Q: The target is an Activator of Hsp90 ATPase homologue 1/2-like C-terminal domain-containing protein from Bacteroidota.
Target sequence: MSSEIYVEAQMLIRASIEDVFEAFINPDLTVNFWFTKSTGRLEEGETITWEWEMYDARSEVKVLQIVPNSLIKTEWGDPSSRVDYEFKKMKEGTLVIIKSYGFSQTGEDLLKIINDNTGGFTTVLDGCKAYLEHGINLNLIKDKFPKK
Starting binder, a minibinder: SFYPKDQTPENLEDLLKNGTSEDIREVAKNVFKDLQRVRVFVGALFIIYVKGLVTVDAYYDFILRLRNAADDPEIRYSLDGFLEFLERKIAKQ

Predicted starting complex, target first:
């Protein structure tokens, strides 16, 4: 079991660690910058469903671990892979680090997933920052791949 | 937007600070039509709180009154989660 290739995106969000963590746990908040529907809060050991209605896309999300205000470990996607969310208290707010790994793809397909996930998770963090700091839904996810 | 002019930031701040039982009933009629409306509304209120325009106690009181007005179990579950978060924030003060 060698070192794994992983995607990492991170962003300082100028809000308390409790509020930032809640924004990722609580779909009442997360829908303002990421997916559009969820069957529930992230709770350790549960499986929920996220939907991106604008793309007619959905994923079951396994919540593997919750450490309050610190860590969320999940597995989702098709094919599924790991996505971990880390939260670190900073002087000016909260550093959120998203790590995506455990990819089953190889070669060109792996490169494509790395590229897509790096951009996608960066977009999620940008949307979260706009929402929590400025009260603005920029529609970043919807506008990333607009329909003709 | 689905919600008209009375959901401006200024009106939401006023609702959180000064909302009456009648205000809660009126909000419930419009917002409890489905969970997505609840989520949009609560998400807008959250920002008023994050900006420090109301106290966590005022926000908690409003969400509790809103939850007590809800009959739909899915809506109650959603609001209960928020109340648990806010209770933790209040306890840390």
């Amino acid at each position: 079991m060698s070192s794994e290739i992983y995607v990492e995106a991170q962003m300082l969000i100028r809000a308390s660690i409790e509020d930032v963590f809640e924004a990722f746990i609580n779909p009442d908040l997360t829908v303002n910058f990421w997916f559009t529907k969820s069957t529930g809060r992230l709770e350790e050991g549960e499986t929920i469903t996220w939907e991106w209605e604008m793309y007619d896309a959905r994923s079951e999300v396994k919540v593997l671990q919750i450490v309050p205000n610190s860590l969320i470990k999940t597995e989702w996607g098709d094919p599924s892979s790991r996505v971990d969310y880390e939260f670190k208290k900073m002087k000016e707010g909260t550093l959120v680090i998203i790590k995506s790994y455990g990819f089953s793809q190889t070669g060109e397909d792996l490169l494509k997933i790395i590229n897509d996930n790096t951009g996608g998770f960066t977009t999620v963090l940008d949307g979260c920052k706009a929402y929590l700091e400025h009260g603005i839904n920029l529609n970043l996810i919807k506008d990333k791949f607009p329909k003709k | 937007s689905f919600y008209p002019k009375d959901q401006t930031p200024e009106n939401l701040e006023d609702l959180l600070k000064n909302g009456t039982s009648e205000d809660i009933r009126e909000v419930a009629k419009n917002v409890f039509k489905d969970l997505q409306r609840v989520r949009v509304f609560v998400g807008a209120l959250f920002i008023i709180y994050v900006k420090g325009l109301v106290t966590v106690d005022a926000y908690y009181d409003f969400i509790l009154r809103l939850r007590n007005a809800a009959d739909d179990p899915e809506i109650r579950y959603s609001l209960d989660g928020f109340l648990e978060f806010l209770e933790r924030k209040i306890a840390k003060q």
Every structure and every verdict on binding here is computed; no laboratory affinity measurement backs any of it. Round one is Ser78Asp + Phe85Lys, both on the binder's helix 5. In the starting design, Ser78 hydrogen-bonds to the target's Asp28, and Phe85 packs against the target's Glu18 and Glu22. Does the binder attach better than before?

A: No, it is predicted to attach far less well, so the starting design remains the incumbent. The model settles on no trustworthy placement, so there are no new contacts to read. Asp78 would bring a negative charge towards the target's Asp28, a likely source of repulsion. Lys85 has the opposite charge to its glutamate neighbours but gives up the aromatic ring. The pair can't show which swap matters more.

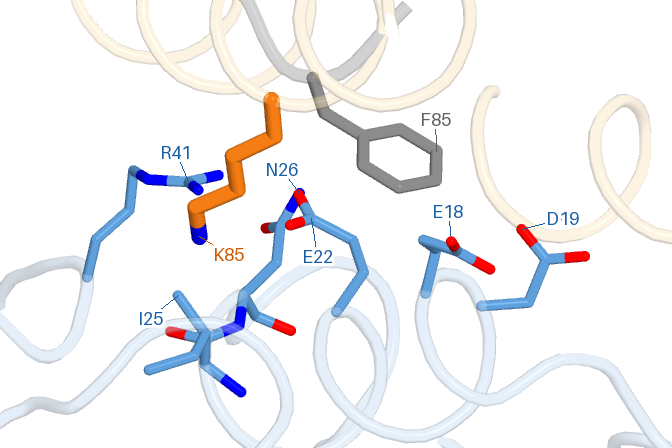
Phe85Lys laid onto the earlier design's pose, near target residues Glu18, Asp19, Glu22 and Arg41; the old side chain is gray, the new one orange and the target's residues blue. The close-ups each come from a single predicted structure, whose polar contacts are dashed; the description keeps to bonds found in a majority of the models.

Q: Round two is Ile47Asn, on helix 3. Ile47 packs against the target's Tyr131, Leu132 and Gly135. Does the swap strengthen or weaken the complex?

A: It weakens it greatly, by prediction, and the incumbent stays. Again no reliable pose emerges. The likely reason is polarity: asparagine is a poor replacement for a greasy side chain that sits against Tyr131 and Leu132.

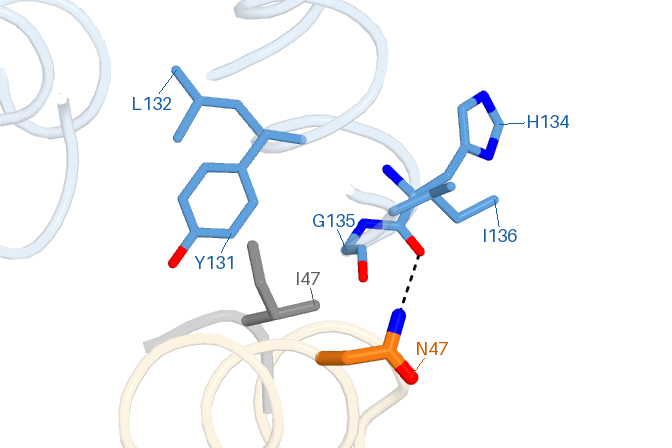
Ile47Asn beside target residues Tyr131, Leu132 and Gly135.

Q: Round three is Gln36Met + Lys92Asp. Gln36, on helix 3, only grazes the target's Thr36, while Lys92, on helix 5, forms a salt bridge with the target's Glu18. Tell me plainly whether this helps or harms binding.

A: Neither, really: predicted binding is about the same, and the incumbent is kept. Neither new side chain holds a steady contact, and the binder's Arg39 loses its packing on the target's Pro27 and its hydrogen bond to the backbone of Ser38. Perhaps the Lys92 salt bridge carries little weight, but Met36 could be masking a cost.

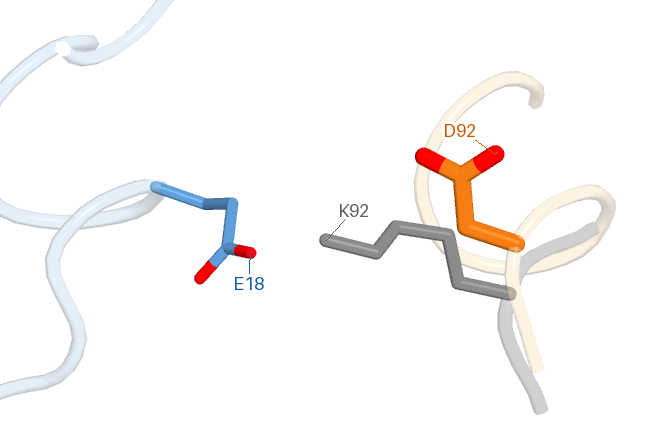
Lys92Asp near the target's Glu18.

Q: Round four is Val40Lys, on helix 3. Val40 has no steady contact with the target. Is this variant worth synthesizing if the goal is tighter binding?

A: Yes, likely worth it: binding is predicted to be better, and Val40Lys becomes the new incumbent. Lys40 makes only slight contact with the target's Val31, Asn32 and Asn137. Nothing was lost by removing Val40, but touches this light don't really explain the gain.

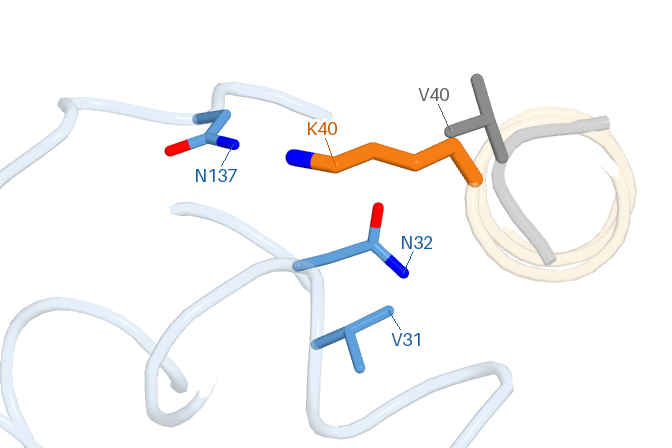
Val40Lys near target residues Val31, Asn32 and Asn137.

Q: Round five adds Arg39Pro + Phe82Met to that incumbent. Arg39, on helix 3, packs on the target's Pro27, Asp28 and Val31, forms a salt bridge with Asp28 and hydrogen-bonds to the backbone of Ser38. Phe82, on helix 5, packs on the target's Leu29. Would this be a gain or a loss?

A: A gain, and a large one by prediction, so the incumbent now carries Val40Lys, Arg39Pro and Phe82Met. Pro39 keeps the packing on Asp28 and Val31 but gives up the salt bridge and hydrogen bond. Met82, also greasy, still packs on Leu29, and the binder's Val50 now packs on the target's Asp19. On contacts alone this looks more like a loss than a gain, so the cause stays open, as does each swap's share.

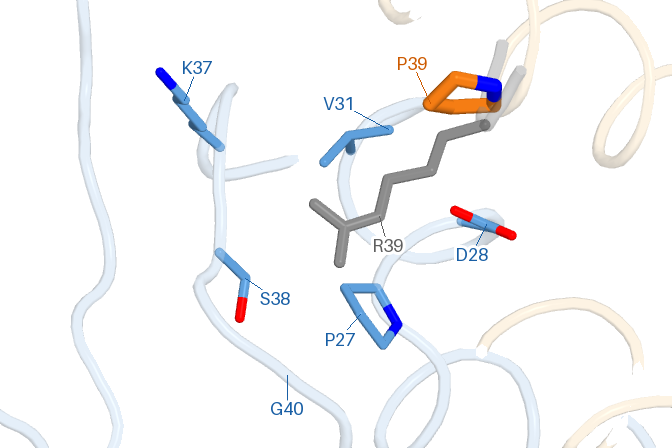
Arg39Pro near target residues Pro27, Asp28, Val31 and Ser38.

Q: Round six is Lys89Arg, on helix 5. Lys89 packs on the target's Glu18 and forms salt bridges with Glu18 and Asp19. What happens to binding?

A: Nothing much: it is predicted to be roughly unchanged, and the incumbent stays. Arg89 reproduces the packing and both salt bridges, though the binder's Val42 loses its packing on the target's Asp28. The shared positive charge probably explains why the two are interchangeable.

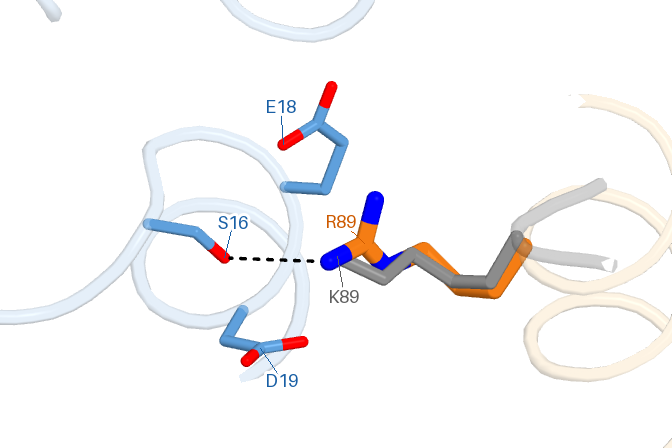
Lys89Arg near target residues Ser16, Glu18 and Asp19.

Q: Round seven is Phe46Ile + Arg88Lys. Phe46, on helix 3, packs on the target's Asp19, Leu29 and Leu132. Arg88, on helix 5, sits near the target's Arg41, a like charge. Does the binder attach better than the incumbent?

A: No, far less well, according to the prediction, and the incumbent stands. No dependable pose results. Arg88Lys keeps the charge, whereas Phe46Ile removes an aromatic ring from a greasy contact, so the latter is the likelier culprit, though this pair alone can't prove it.

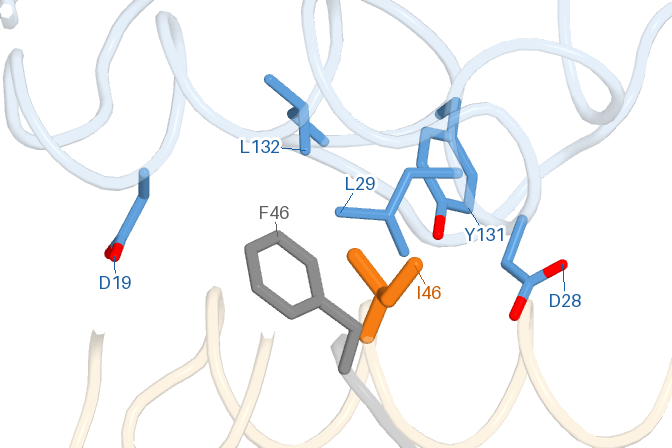
Phe46Ile laid onto the earlier design's pose, near target residues Asp19, Leu29, Tyr131 and Leu132.

Q: Round eight is Phe85Tyr by itself. In the incumbent, Phe85 packs on the target's Glu18, Asp19 and Glu22. Does adding a hydroxyl there strengthen or weaken the complex?

A: It weakens it, by prediction, and the incumbent is unchanged. Yet the contacts look richer: Tyr85 still packs on Glu18 and Glu22, and it hydrogen-bonds to Asp19 and to the backbone of Glu18 and Asp19. Elsewhere, the binder's Gln36 gains a hydrogen bond to the target's Glu53, and Gly81 gains one, through its backbone, to Arg41. The contacts don't explain the drop; one possibility is that the polar hydroxyl costs more to strip of water than its new bonds repay.

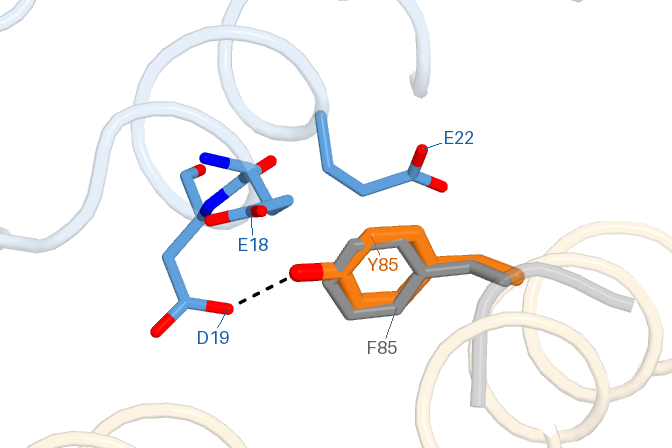
Phe85Tyr near target residues Glu18, Asp19 and Glu22.

Q: Round nine is Val50Lys, on helix 3. Val50 packs on the target's Asp19. Does the lysine help or harm?

A: It harms binding badly, the model predicts, so the incumbent remains. Lys50 packs on Asp19 and Leu132 and hydrogen-bonds to the backbone of Leu132. Meanwhile, the binder's Tyr77 loses its hydrogen bond to the target's Glu43, and Lys89 loses its packing and salt bridge with Glu18. A longer, charged side chain probably disturbs its surroundings more than its own contacts repay.

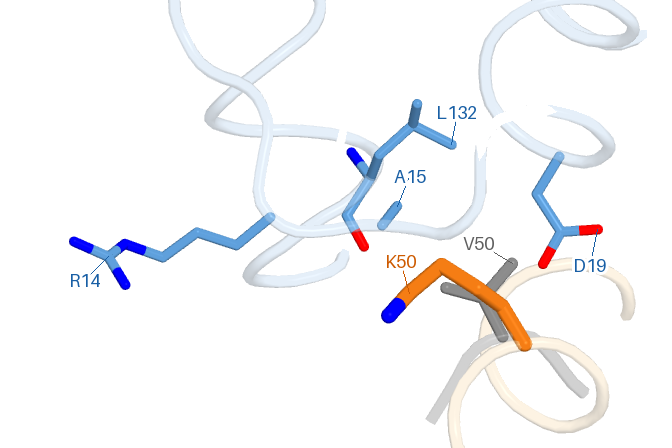
Val50Lys near target residues Arg14, Ala15, Asp19 and Leu132.

Q: Round ten is Ile47Ala + Phe85Tyr. Ile47 still packs on the target's Tyr131, Leu132 and Gly135, and Phe85 on Glu18, Asp19 and Glu22. Is this one worth synthesizing for tighter binding?

A: No, it probably binds worse than the incumbent, which stays in place. Ala47 only grazes Tyr131 and Gly135, as expected of a much smaller side chain. Tyr85 makes the same hydrogen bonds as in round eight. The binder's Val50 gains packing on Leu132, but Val42 loses Asp28, Tyr77 loses Glu43 and Lys92 loses its salt bridge with Glu18. Phe85Tyr was already predicted to hurt alone, so the share due to Ile47Ala is unclear.

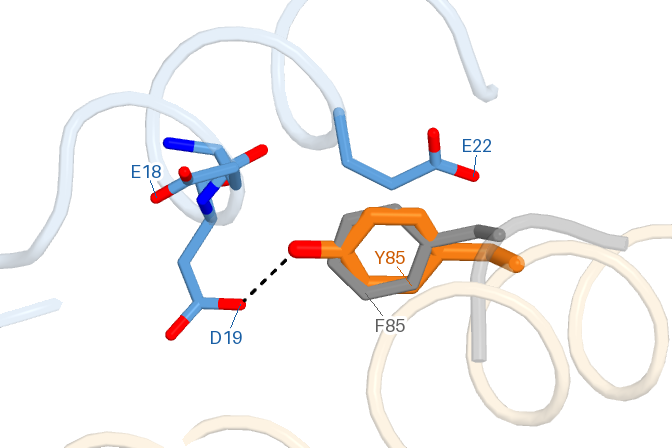
Phe85Tyr, from the pair with Ile47Ala, near target residues Glu18, Asp19 and Glu22.

Q: Round eleven is Tyr49Val, on helix 3. Tyr49 both packs on and hydrogen-bonds to the target's Asp19. Gain or loss?

A: A loss, and a large one by prediction; the incumbent holds. Val49 has no steady contact with the target. The binder's Phe46 also loses Leu132, Val50 loses Asp19 and Lys89 loses its packing on Glu18. Two small gains, Gln36 packing on the target's Lys37 and Lys51 hydrogen-bonding to the backbone of His134, don't make up for it. Valine is smaller and can't form a side-chain hydrogen bond, which probably accounts for much of the damage.

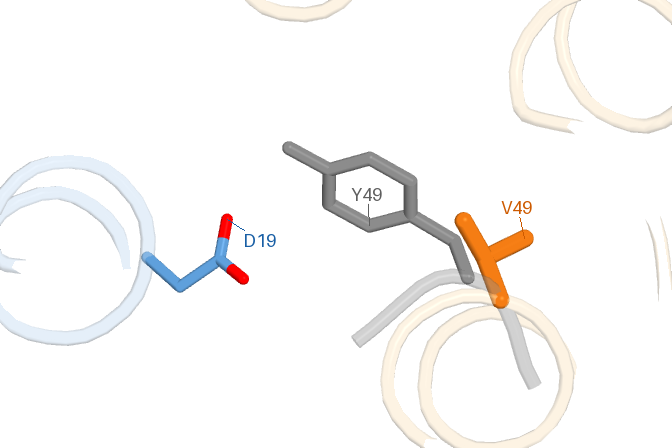
Tyr49Val near the target's Asp19.

Q: Round twelve is Arg88Lys alone, where the arginine sits close to the target's Arg41. What happens to binding if we go with it?

A: It is expected to stay roughly the same, so the incumbent is kept. Lys88 has no steady contact, and the neighbouring Lys89 loses its salt bridge with Glu18. The unchanged positive charge may be why so little happens. This also sheds light on round seven: with Arg88Lys nearly neutral by itself, the collapse there points to Phe46Ile.

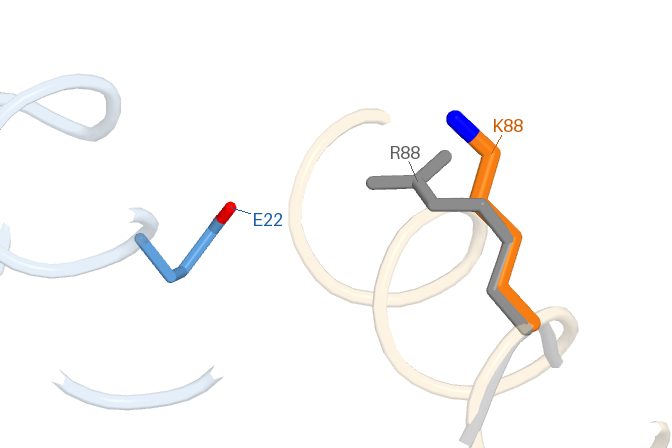
Arg88Lys near the target's Glu22.

Q: Round thirteen is Gly43Leu + Lys89Asn. Gly43, on helix 3, makes a backbone hydrogen bond to the target's Tyr131, and Lys89 has its packing on Glu18 and salt bridges with Glu18 and Asp19. Does the binder attach better?

A: No, much less well, by prediction, and the incumbent stays. There is no trustworthy pose to inspect. Leu43 adds bulk where glycine had no side chain, and Asn89 gives up the positive charge facing two acids. Either could plausibly hurt, and the pair doesn't separate them.

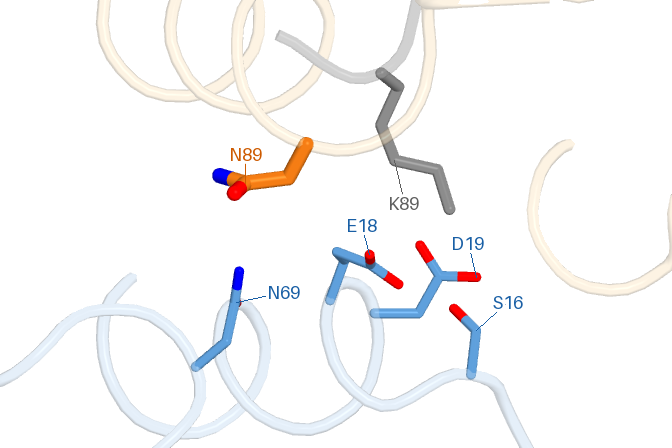
Lys89Asn laid onto the earlier design's pose, near target residues Ser16, Glu18, Asp19 and Asn69.

Q: Round fourteen is Phe46Leu + Phe85Met. Phe46 packs on the target's Asp19, Leu29 and Leu132; Phe85 packs on Glu18, Asp19 and Glu22. Does trading both rings for flexible greasy chains strengthen or weaken the complex?

A: It weakens it severely, the prediction says, leaving the incumbent as it was. The model finds no confident placement. Both replacements are still hydrophobic, so the loss of aromatic rings is the likely problem, though which ring matters more can't be told from this pair.

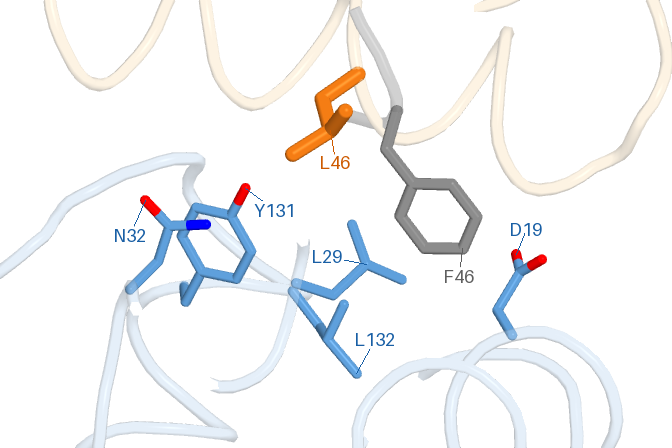
Phe46Leu near target residues Asp19, Leu29, Tyr131 and Leu132.

Q: Round fifteen is Lys89Glu, reversing the charge that forms salt bridges with the target's Glu18 and Asp19. Help or harm?

A: Harm: binding is predicted to be worse, and the incumbent is retained. Glu89 still packs on Glu18 but now sets a like charge beside it. The binder's Val42 also loses Asp28, and Tyr49 loses both its packing on and its hydrogen bond to Asp19. Repulsion between the negative charges is the natural inference.

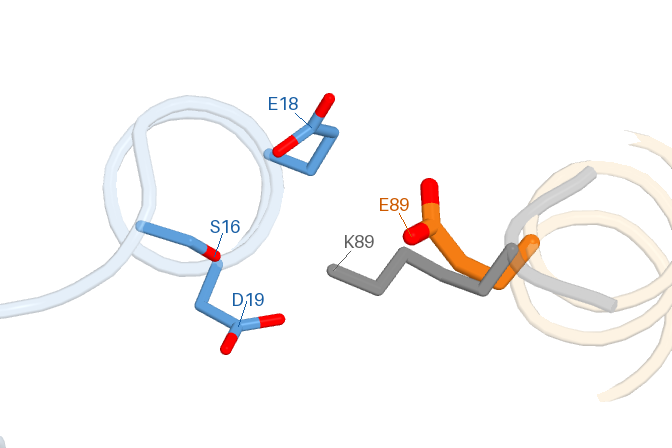
Lys89Glu near target residues Ser16, Glu18 and Asp19.

Q: Which design is best overall, then?

A: The round-five incumbent, carrying Arg39Pro, Val40Lys and Phe82Met. It is predicted to bind far better than the starting design.
Final binder: SFYPKDQTPENLEDLLKNGTSEDIREVAKNVFKDLQRVPKFVGALFIIYVKGLVTVDAYYDFILRLRNAADDPEIRYSLDGMLEFLERKIAKQ

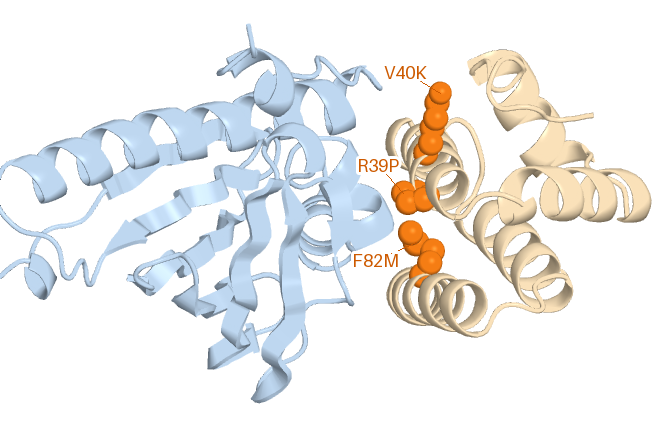
The whole final complex, with the target pale blue, the binder pale orange and the side chains that differ from the start shown as orange spheres.

Q: What does this target want from a binder?

A: The predictions favor a greasy, partly aromatic core on helix 3, with positive charge on helix 5 facing the target's acids. At position 47, isoleucine suits Tyr131, Leu132 and Gly135; asparagine fails there, and alanine fared poorly in a pair. At 46, phenylalanine looks hard to replace: isoleucine seems costly, and leucine failed alongside another swap. Position 49 wants tyrosine, for its contacts with Asp19, and 50 wants a compact valine rather than lysine.

On helix 5, position 85 favors phenylalanine. Tyrosine is predicted to be worse despite extra hydrogen bonds, while lysine and methionine appeared only in failed pairs. Position 89 needs a positive charge opposite Glu18 and Asp19; lysine and arginine serve equally, and glutamate is to be avoided. Position 88 tolerates either lysine or arginine, and the salt bridge from 92 may matter little.

Some lessons remain tentative. Lysine at 40 is favored without a clear contact to credit. Proline at 39 and methionine at 82 are favored only as a pair. Glycine at 43 is best left alone, since leucine was tried only in a pair that failed. More broadly, the predictions advise against acids facing this acidic patch and polar groups in the greasy core, and they warn that a longer list of contacts doesn't guarantee a better binder.